Side-chain replacements in a nanobody against a DUF86 domain-containing protein

The surface this nanobody covers on its target, a DUF86 domain-containing protein from Bacteroidota, is built from helices and adjoining loops and mixes hydrophobic side chains with charged ones.

Target sequence: MKKSERTYIHFIEDIVESISKILNYTNSYNFDDFKNDDKTVDAVIRNLEIIGEASNKIPINIREKYSSVPWDEMYRMRNKAIHEYFGVDYEIVWDIVSNYLPENLSQIKDILEIES

Starting nanobody: EVQLQASGGGFVQPGGSLRLSCAASGYTSNIAAIGWFRQAPGKEREFVSAILTGFGGSTYYADSVKGRFTISRDNSKNTVYLQMNSLRAEDTATYYCAPSRELFYIYQEEAYLYWGQGTQVTVSS

Here is the predicted structure of the unmutated complex.
């Protein structure tokens, strides 16, 4: 019971950690800096996938409790980021990183504080 | 499964305007974006515009249409519009709309799932 009660907290922690990494990796970047730094792009995309996968593993009752959080949007971040013949859309990745993730971090940190 | 149908095409003089509609039927869950593409005779299908279903409904445009075309979606999520202003002869094409489950590949026609019948736009004096 204790172990099962705390399993989903690890997924919340994973989301906080992965968003924090993305914001740290892109600190002081503009879009041109980002799109020309293949290592940072790859690291950001990897962490977006972790966010999406972790958000899908949070129990439905917790997602309903915090319904103001955009769980469906976070889940879609796990879309296939690499295709054999096509590159990722850097503009969309950058829009998510720069315009949405800072607010998401605040929201998920609040959840972590309440549930832990 | 989702089906999208483009409509609203027609004949218009250069400088004129048209509004295309993309009506959805069936399930629209798990759709990350709805995109407009166009194909002129003898040319490959090319990206025109896309709108995300989440993230505040962010919009993206091909360079050739920026400032002239506006994509929008109504709150019901069932219909997407493409407002085409300042039309030019080079905008003449069959216009298609299609859904994608891929958030990060919206410029790539291969990321789009189902292509319905297109709607013809002809810009001629």
């Amino acid at each position: 019971m204790k172990k099962s009660e705390r399993t989903y907290i690890h997924f919340i922690e994973d989301i906080v950690e992965s968003i924090s990494k993305i914001l740290n990796y892109t600190n002081s970047y503009n879009f041109d800096d980002f799109k020309n730094d293949d290592k940072t792009v790859d690291a950001v995309i990897r962490n977006l996938e972790i966010i999406g996968e972790a958000s899908n593993k949070i129990p439905i009752n917790i997602r309903e409790k915090y319904s103001s959080v955009p769980w469906d949007e976070m889940y879609r971040m796990r879309n296939k980021a690499i295709h054999e013949y096509f590159g990722v859309d850097y503009e969309i990745v950058w829009d998510i990183v720069s315009n949405y993730l800072p607010e998401n971090l605040s929201q998920i940190k609040d959840i972590l504080e309440i549930e832990s | 499964e989702v089906q999208l149908q483009a409509s609203g095409g027609g004949f218009v003089q250069p400088g004129g305007s048209l509004r295309l509609s993309c009506a959805a039927s069936g399930y629209t869950s798990n759709i990350a974006a709805i995109g407009w593409f166009r194909q002129a005779p003898g040319k490959e299908r090319e990206f025109v515009s896309a709108i995300l279903t989440g993230f505040g409904g962010s919009t993206y445009y091909a360079d050739s249409v920026k400032g002239r075309f506006t994509i929008s979606r109504d709150n019901s999520k069932n219909t997407v519009y493409l407002q085409m202003n300042s039309l030019r002869a080079e905008d003449t094409a069959t216009y298609y709309c299609a859904p994608s489950r891929e958030l990060f590949y919206i410029y790539q026609e291969e990321a789009y799932l189902y292509w319905g019948q297109g709607t013809q736009v002809t810009v001629s004096s």

All structures and binding effects are computed estimates that await experimental confirmation. Numbering is sequential along each chain, and residues belong to the binder unless labelled as the target's. Each design is compared with its parent, the best design so far, and only improvements are carried forward.

Were the binder to take on G56V in CDR2, the predicted result would be a loss of binding. G56 only grazes target Y100, and valine finds no lasting contact. Y60 and L103 gain packing against target D95 and M77, respectively, so the contacts do not explain the loss.

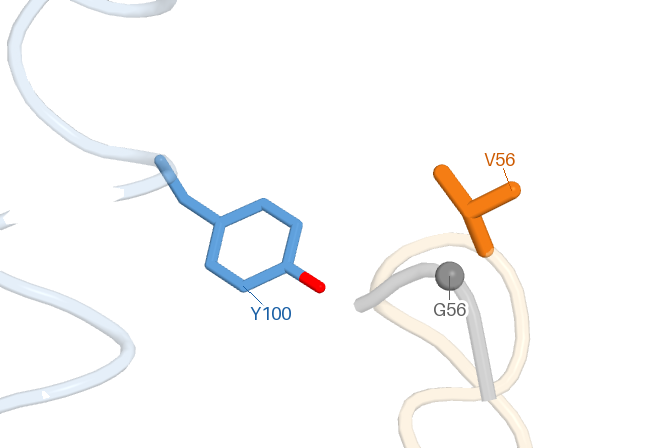
G56V beside target Y100, with the old residue in gray, the new in orange and target residues in blue. Only one of the repeated predictions is pictured each time, with dashes for its possible hydrogen bonds; some don't hold up in repeat predictions, and the text doesn't count them.

Relative to the parent, S58Y in CDR2 is predicted to make the nanobody a far poorer binder. The serine hydrogen-bonds to target Y100, whereas the tyrosine variant cannot be placed reliably on the target. A bulky ring probably does not fit where the small hydroxyl sits.

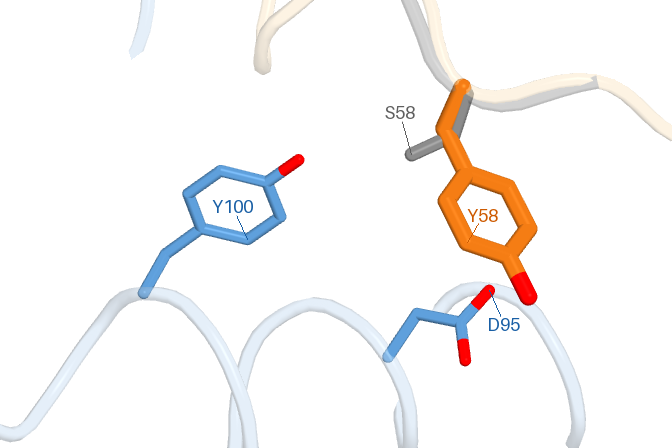
S58Y laid onto the parent complex, with target D95 and Y100.

The binder bearing G56H in CDR2 and L103I in CDR3 is modelled to engage the target more tightly, and it becomes the parent. H56 lightly brushes target Y100 and E103. I103 keeps leucine's packing against target R76 but gives up target I92 and I96, while F104 loses target L48 and Y105 loses target V88. These contacts do not account for the gain, and neither replacement can be credited alone.

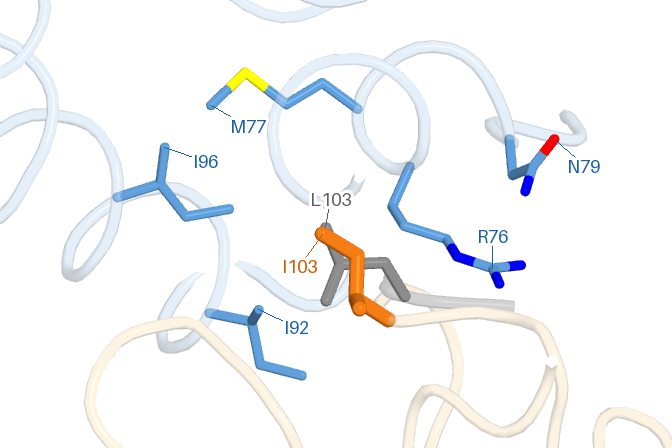
L103I with target R76, M77, N79, I92 and I96.

Once G54D is made in CDR2, the computed interaction is severely undermined. G54 lies just within reach of target E73, and the variant has no dependable binding position. Aspartate may repel that glutamate, or the loop may need glycine's flexibility.

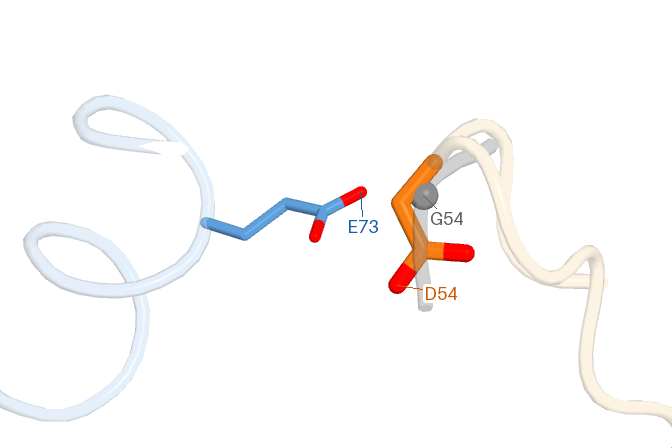
G54D laid onto the parent complex, with target E73.

If Y107R is engineered into CDR3, the target is expected to find the binder a tighter partner, and this design becomes the parent. Tyrosine rests against target D89 and hydrogen-bonds to target E91. Arginine forms salt bridges with both, a charge match that likely explains the gain. Nearby, E102 gains a hydrogen bond to target H83, F104 packs against target V88, and Y105 trades a backbone hydrogen bond to target D89 for a hydrogen bond to target N79.

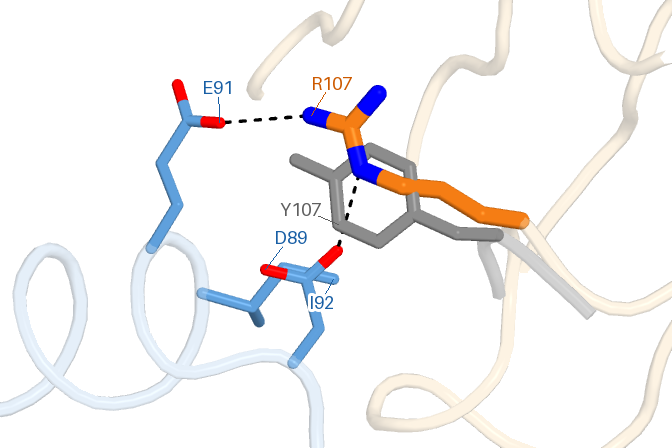
Y107R with target D89, E91 and I92.

With F55M in CDR2, the predicted affinity is lower than the parent's. Phenylalanine lies against target E73, M77, I96 and Y100. Methionine keeps the packing except with target E73, and its backbone hydrogen bond moves from target Y100 to that glutamate. A flexible chain may fill this site less well than a flat ring.

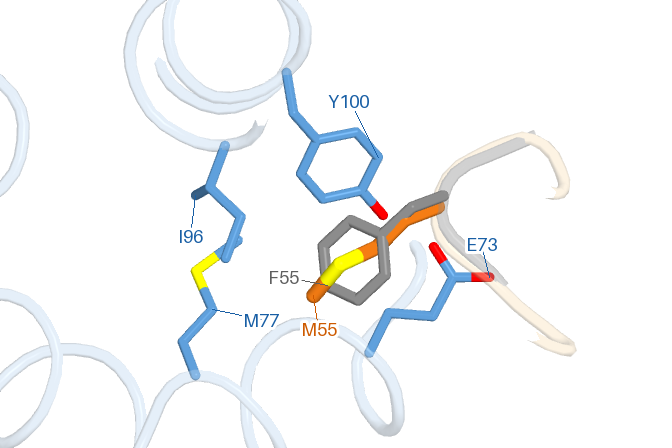
F55M with target E73, M77, I96 and Y100.

Were the binder to take on S29R in CDR1, predicted binding would be about the same. Serine and arginine both merely skim target R76, so the longer side chain adds no useful contact and S29 stays.

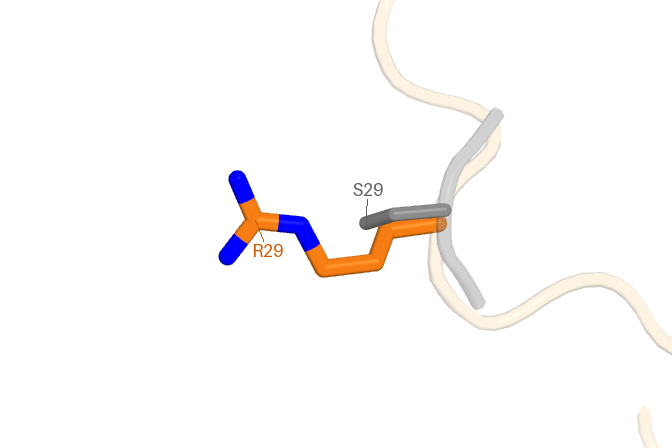
S29R, with no target residue close enough to be drawn.

Relative to the parent, F55W makes the nanobody a poorer binder in the model. Tryptophan retains phenylalanine's contacts and also reaches target M74, but I103 loses its packing against target R76. The larger ring may disturb the neighboring fit.

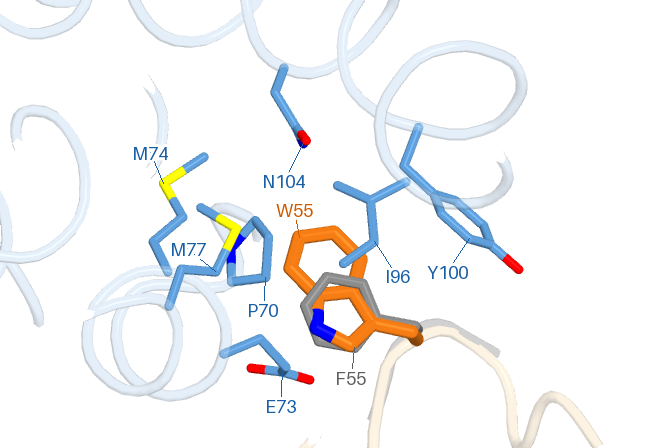
F55W with target E73, M74, M77, I96 and Y100.

The binder bearing S58G and the CDR3 replacement F104T is predicted to engage the target far less tightly than the parent does. No credible arrangement of the complex emerges. In the parent, S58 hydrogen-bonds to target Y100, while F104 sits among target M77, V88, I92, V93 and I96 and pairs its backbone with that of target D89. Losing the ring from this hydrophobic pocket is a plausible cause, although the two effects are not separated.

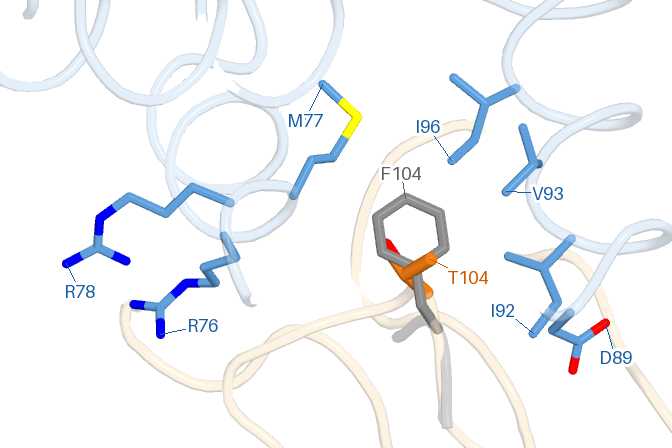
F104T with target M77, D89, I92, V93 and I96.

Once Y105L is made in CDR3, the modelled interaction is weakened. Tyrosine hydrogen-bonds to target N79 and lies along target loop residues H83, F86, G87 and V88. Leucine touches target I82, H83 and F86, and F104 picks up target H83. These new contacts apparently cannot make up for tyrosine's hydroxyl and broad ring.

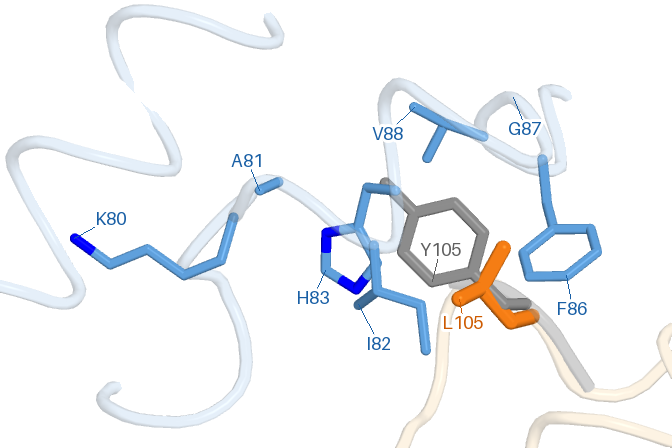
Y105L with target I82, H83, F86, G87 and V88.

If Q108D is engineered into CDR3, the target is expected to find the binder an essentially unchanged partner. Both side chains rest on target F86, and aspartate adds a hydrogen bond to target H83. That bond may only repay the cost of taking water away from a charged group, and Q108 stays.

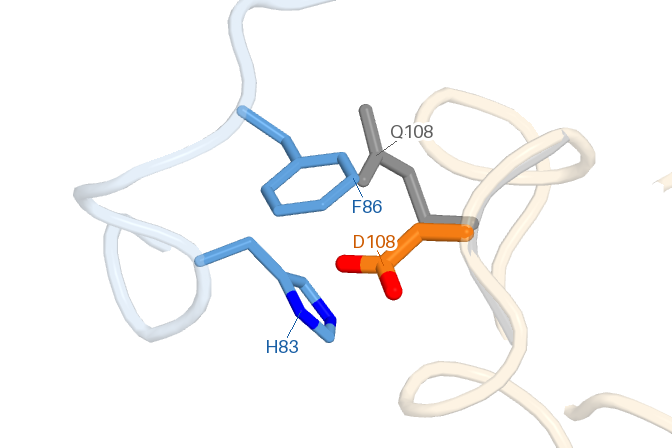
Q108D with target H83 and F86.

With F55L and I103F together, the computed affinity is lower than the parent's. L55 keeps only the packing against target I96 and Y100, while F103 extends from target R76 to M77 and I96. H56 gains a hydrogen bond to target E103 and Y105 reaches target I82. However, E102 and Y105 lose their hydrogen bonds to target H83 and N79, and F104 loses target I92. The CDR3 losses may outweigh the gains, but neither replacement can be singled out.

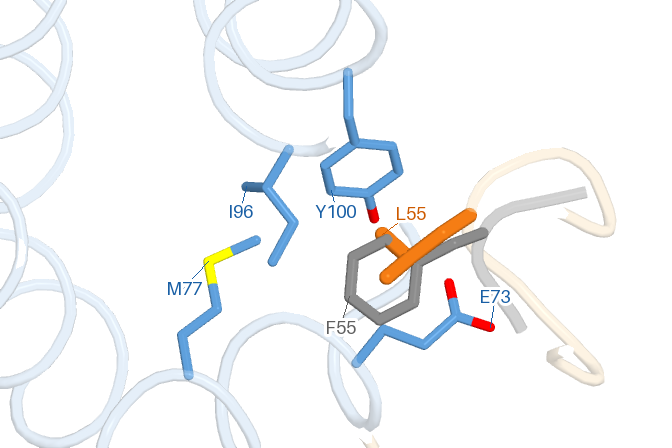
F55L with target E73, M77, I96 and Y100.

Were the binder to take on F55V, the predicted result would be an improvement in binding, so this design becomes the parent. Valine leaves target M77, I96 and Y100 to rest against target P70, and its backbone hydrogen-bonds to target E73. H56 now bonds to that glutamate through both backbone and side chain, and the I31 backbone bonds to target R76 as I103 releases it. Methionine, tryptophan and leucine all stay at phenylalanine's site, which suggests that the short, branched valine helps by letting CDR2 settle differently.

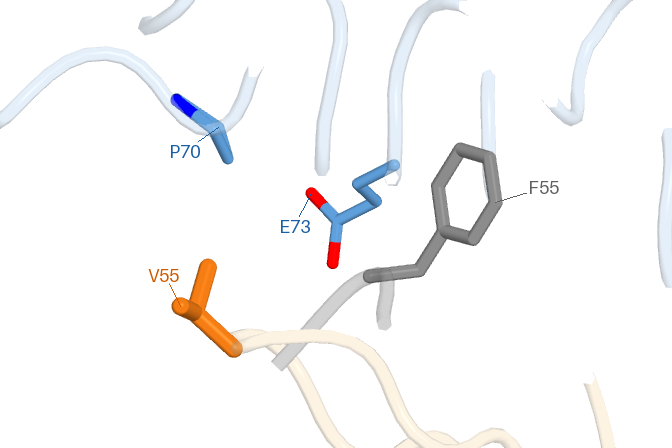
F55V with target P70 and E73, the earlier binder laid onto the new complex.

Relative to the parent, I106M in CDR3 is predicted to make the nanobody a far poorer binder. Both side chains contact target I92, and F104 even gains target L48, so the contacts leave this large loss unexplained. Isoleucine's branching may help hold the loop in shape.

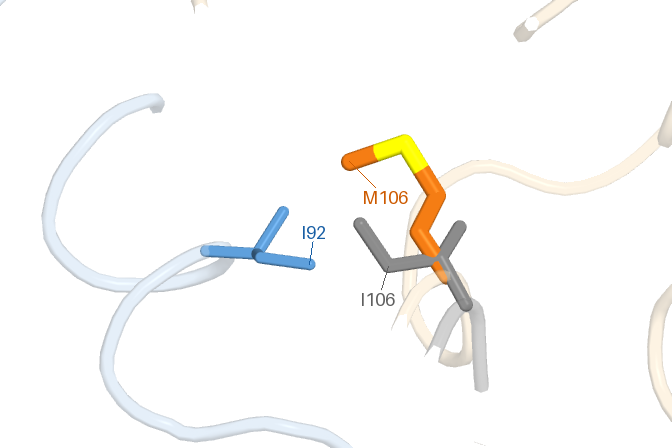
I106M with target I92.

The binder bearing F104S and E110T, both in CDR3, is modelled to engage the target far less tightly than the parent does. Its position on the target is uncertain. In the parent, F104 fills the hydrophobic pocket and E110 leans on target F86. Small, polar serine would probably leave the pocket empty, though E110T may also contribute.

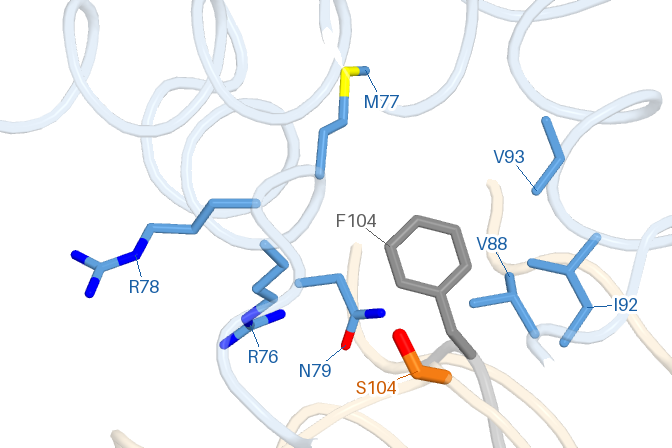
F104S laid onto the parent complex, with target M77, N79, V88, I92 and V93.

Once E102G is made in CDR3, the predicted interaction is greatly weakened. E102 both touches and hydrogen-bonds to target H83, and the glycine variant yields no trustworthy complex. Glycine removes that side chain and may also loosen the loop that presents F104 and Y105.

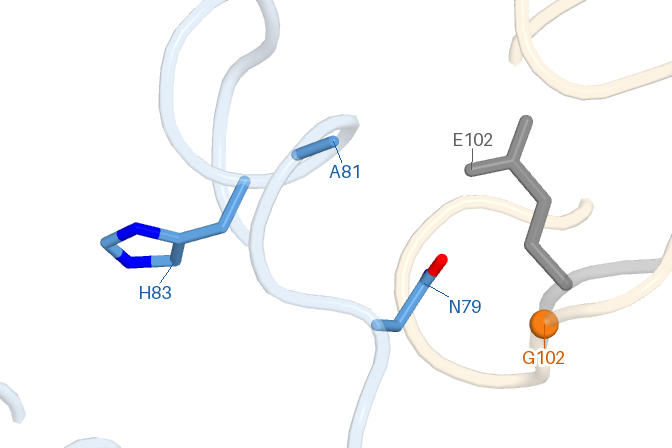
E102G with target N79, A81 and H83.

With F104S and Y105R together, the expected affinity is far lower than the parent's. The variant cannot be positioned with confidence. It lacks both the pocket-filling ring of F104 and the tyrosine that hydrogen-bonds to target N79 and the backbone of target A81. Removing adjacent aromatic side chains likely strips the core of the interface, although their shares are unknown.

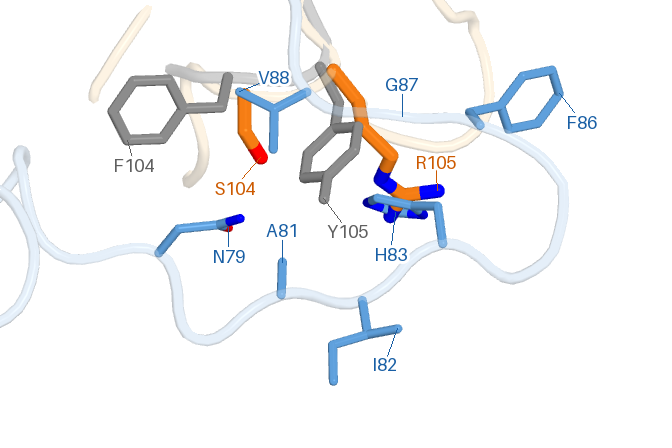
F104S and Y105R laid onto the parent complex, with target N79, A81, H83, F86 and V88.

The best design overall carries G56H, L103I, Y107R and F55V. Its interface is modelled with confidence, and it is predicted to bind far better than the starting nanobody.

Final sequence: EVQLQASGGGFVQPGGSLRLSCAASGYTSNIAAIGWFRQAPGKEREFVSAILTGVHGSTYYADSVKGRFTISRDNSKNTVYLQMNSLRAEDTATYYCAPSREIFYIRQEEAYLYWGQGTQVTVSS

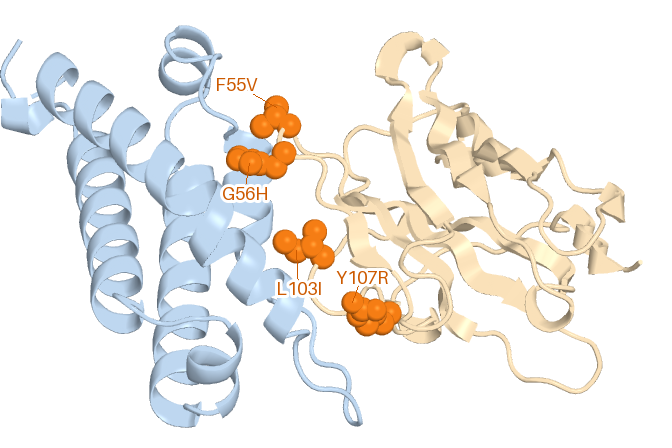
The final complex, with the target in pale blue, the binder in pale orange and side chains that differ from the start as orange spheres.

Against this target, the predictions favor an interface carried mainly by CDR3. They favor phenylalanine at 104 for the pocket of target M77, V88, I92, V93 and I96, and tyrosine at 105 for packing and hydrogen bonding along the target loop. Glutamate at 102 suits target H83, branched isoleucine at 106 suits target I92, and arginine at 107 complements acidic target D89 and E91. In CDR2 they favor glycine at 54, a small serine at 58 for target D95 and Y100, and valine at 55, with which H56 hydrogen-bonds to target E73. Positions 29 and 108 tolerate the replacements tried without benefit.

The predictions disfavor aspartate at 54, methionine or tryptophan at 55, valine at 56, a bulky ring at 58, glycine at 102, leucine at 105 and methionine at 106. Small polar residues at 104 also appear best avoided, although they are tested only alongside other replacements.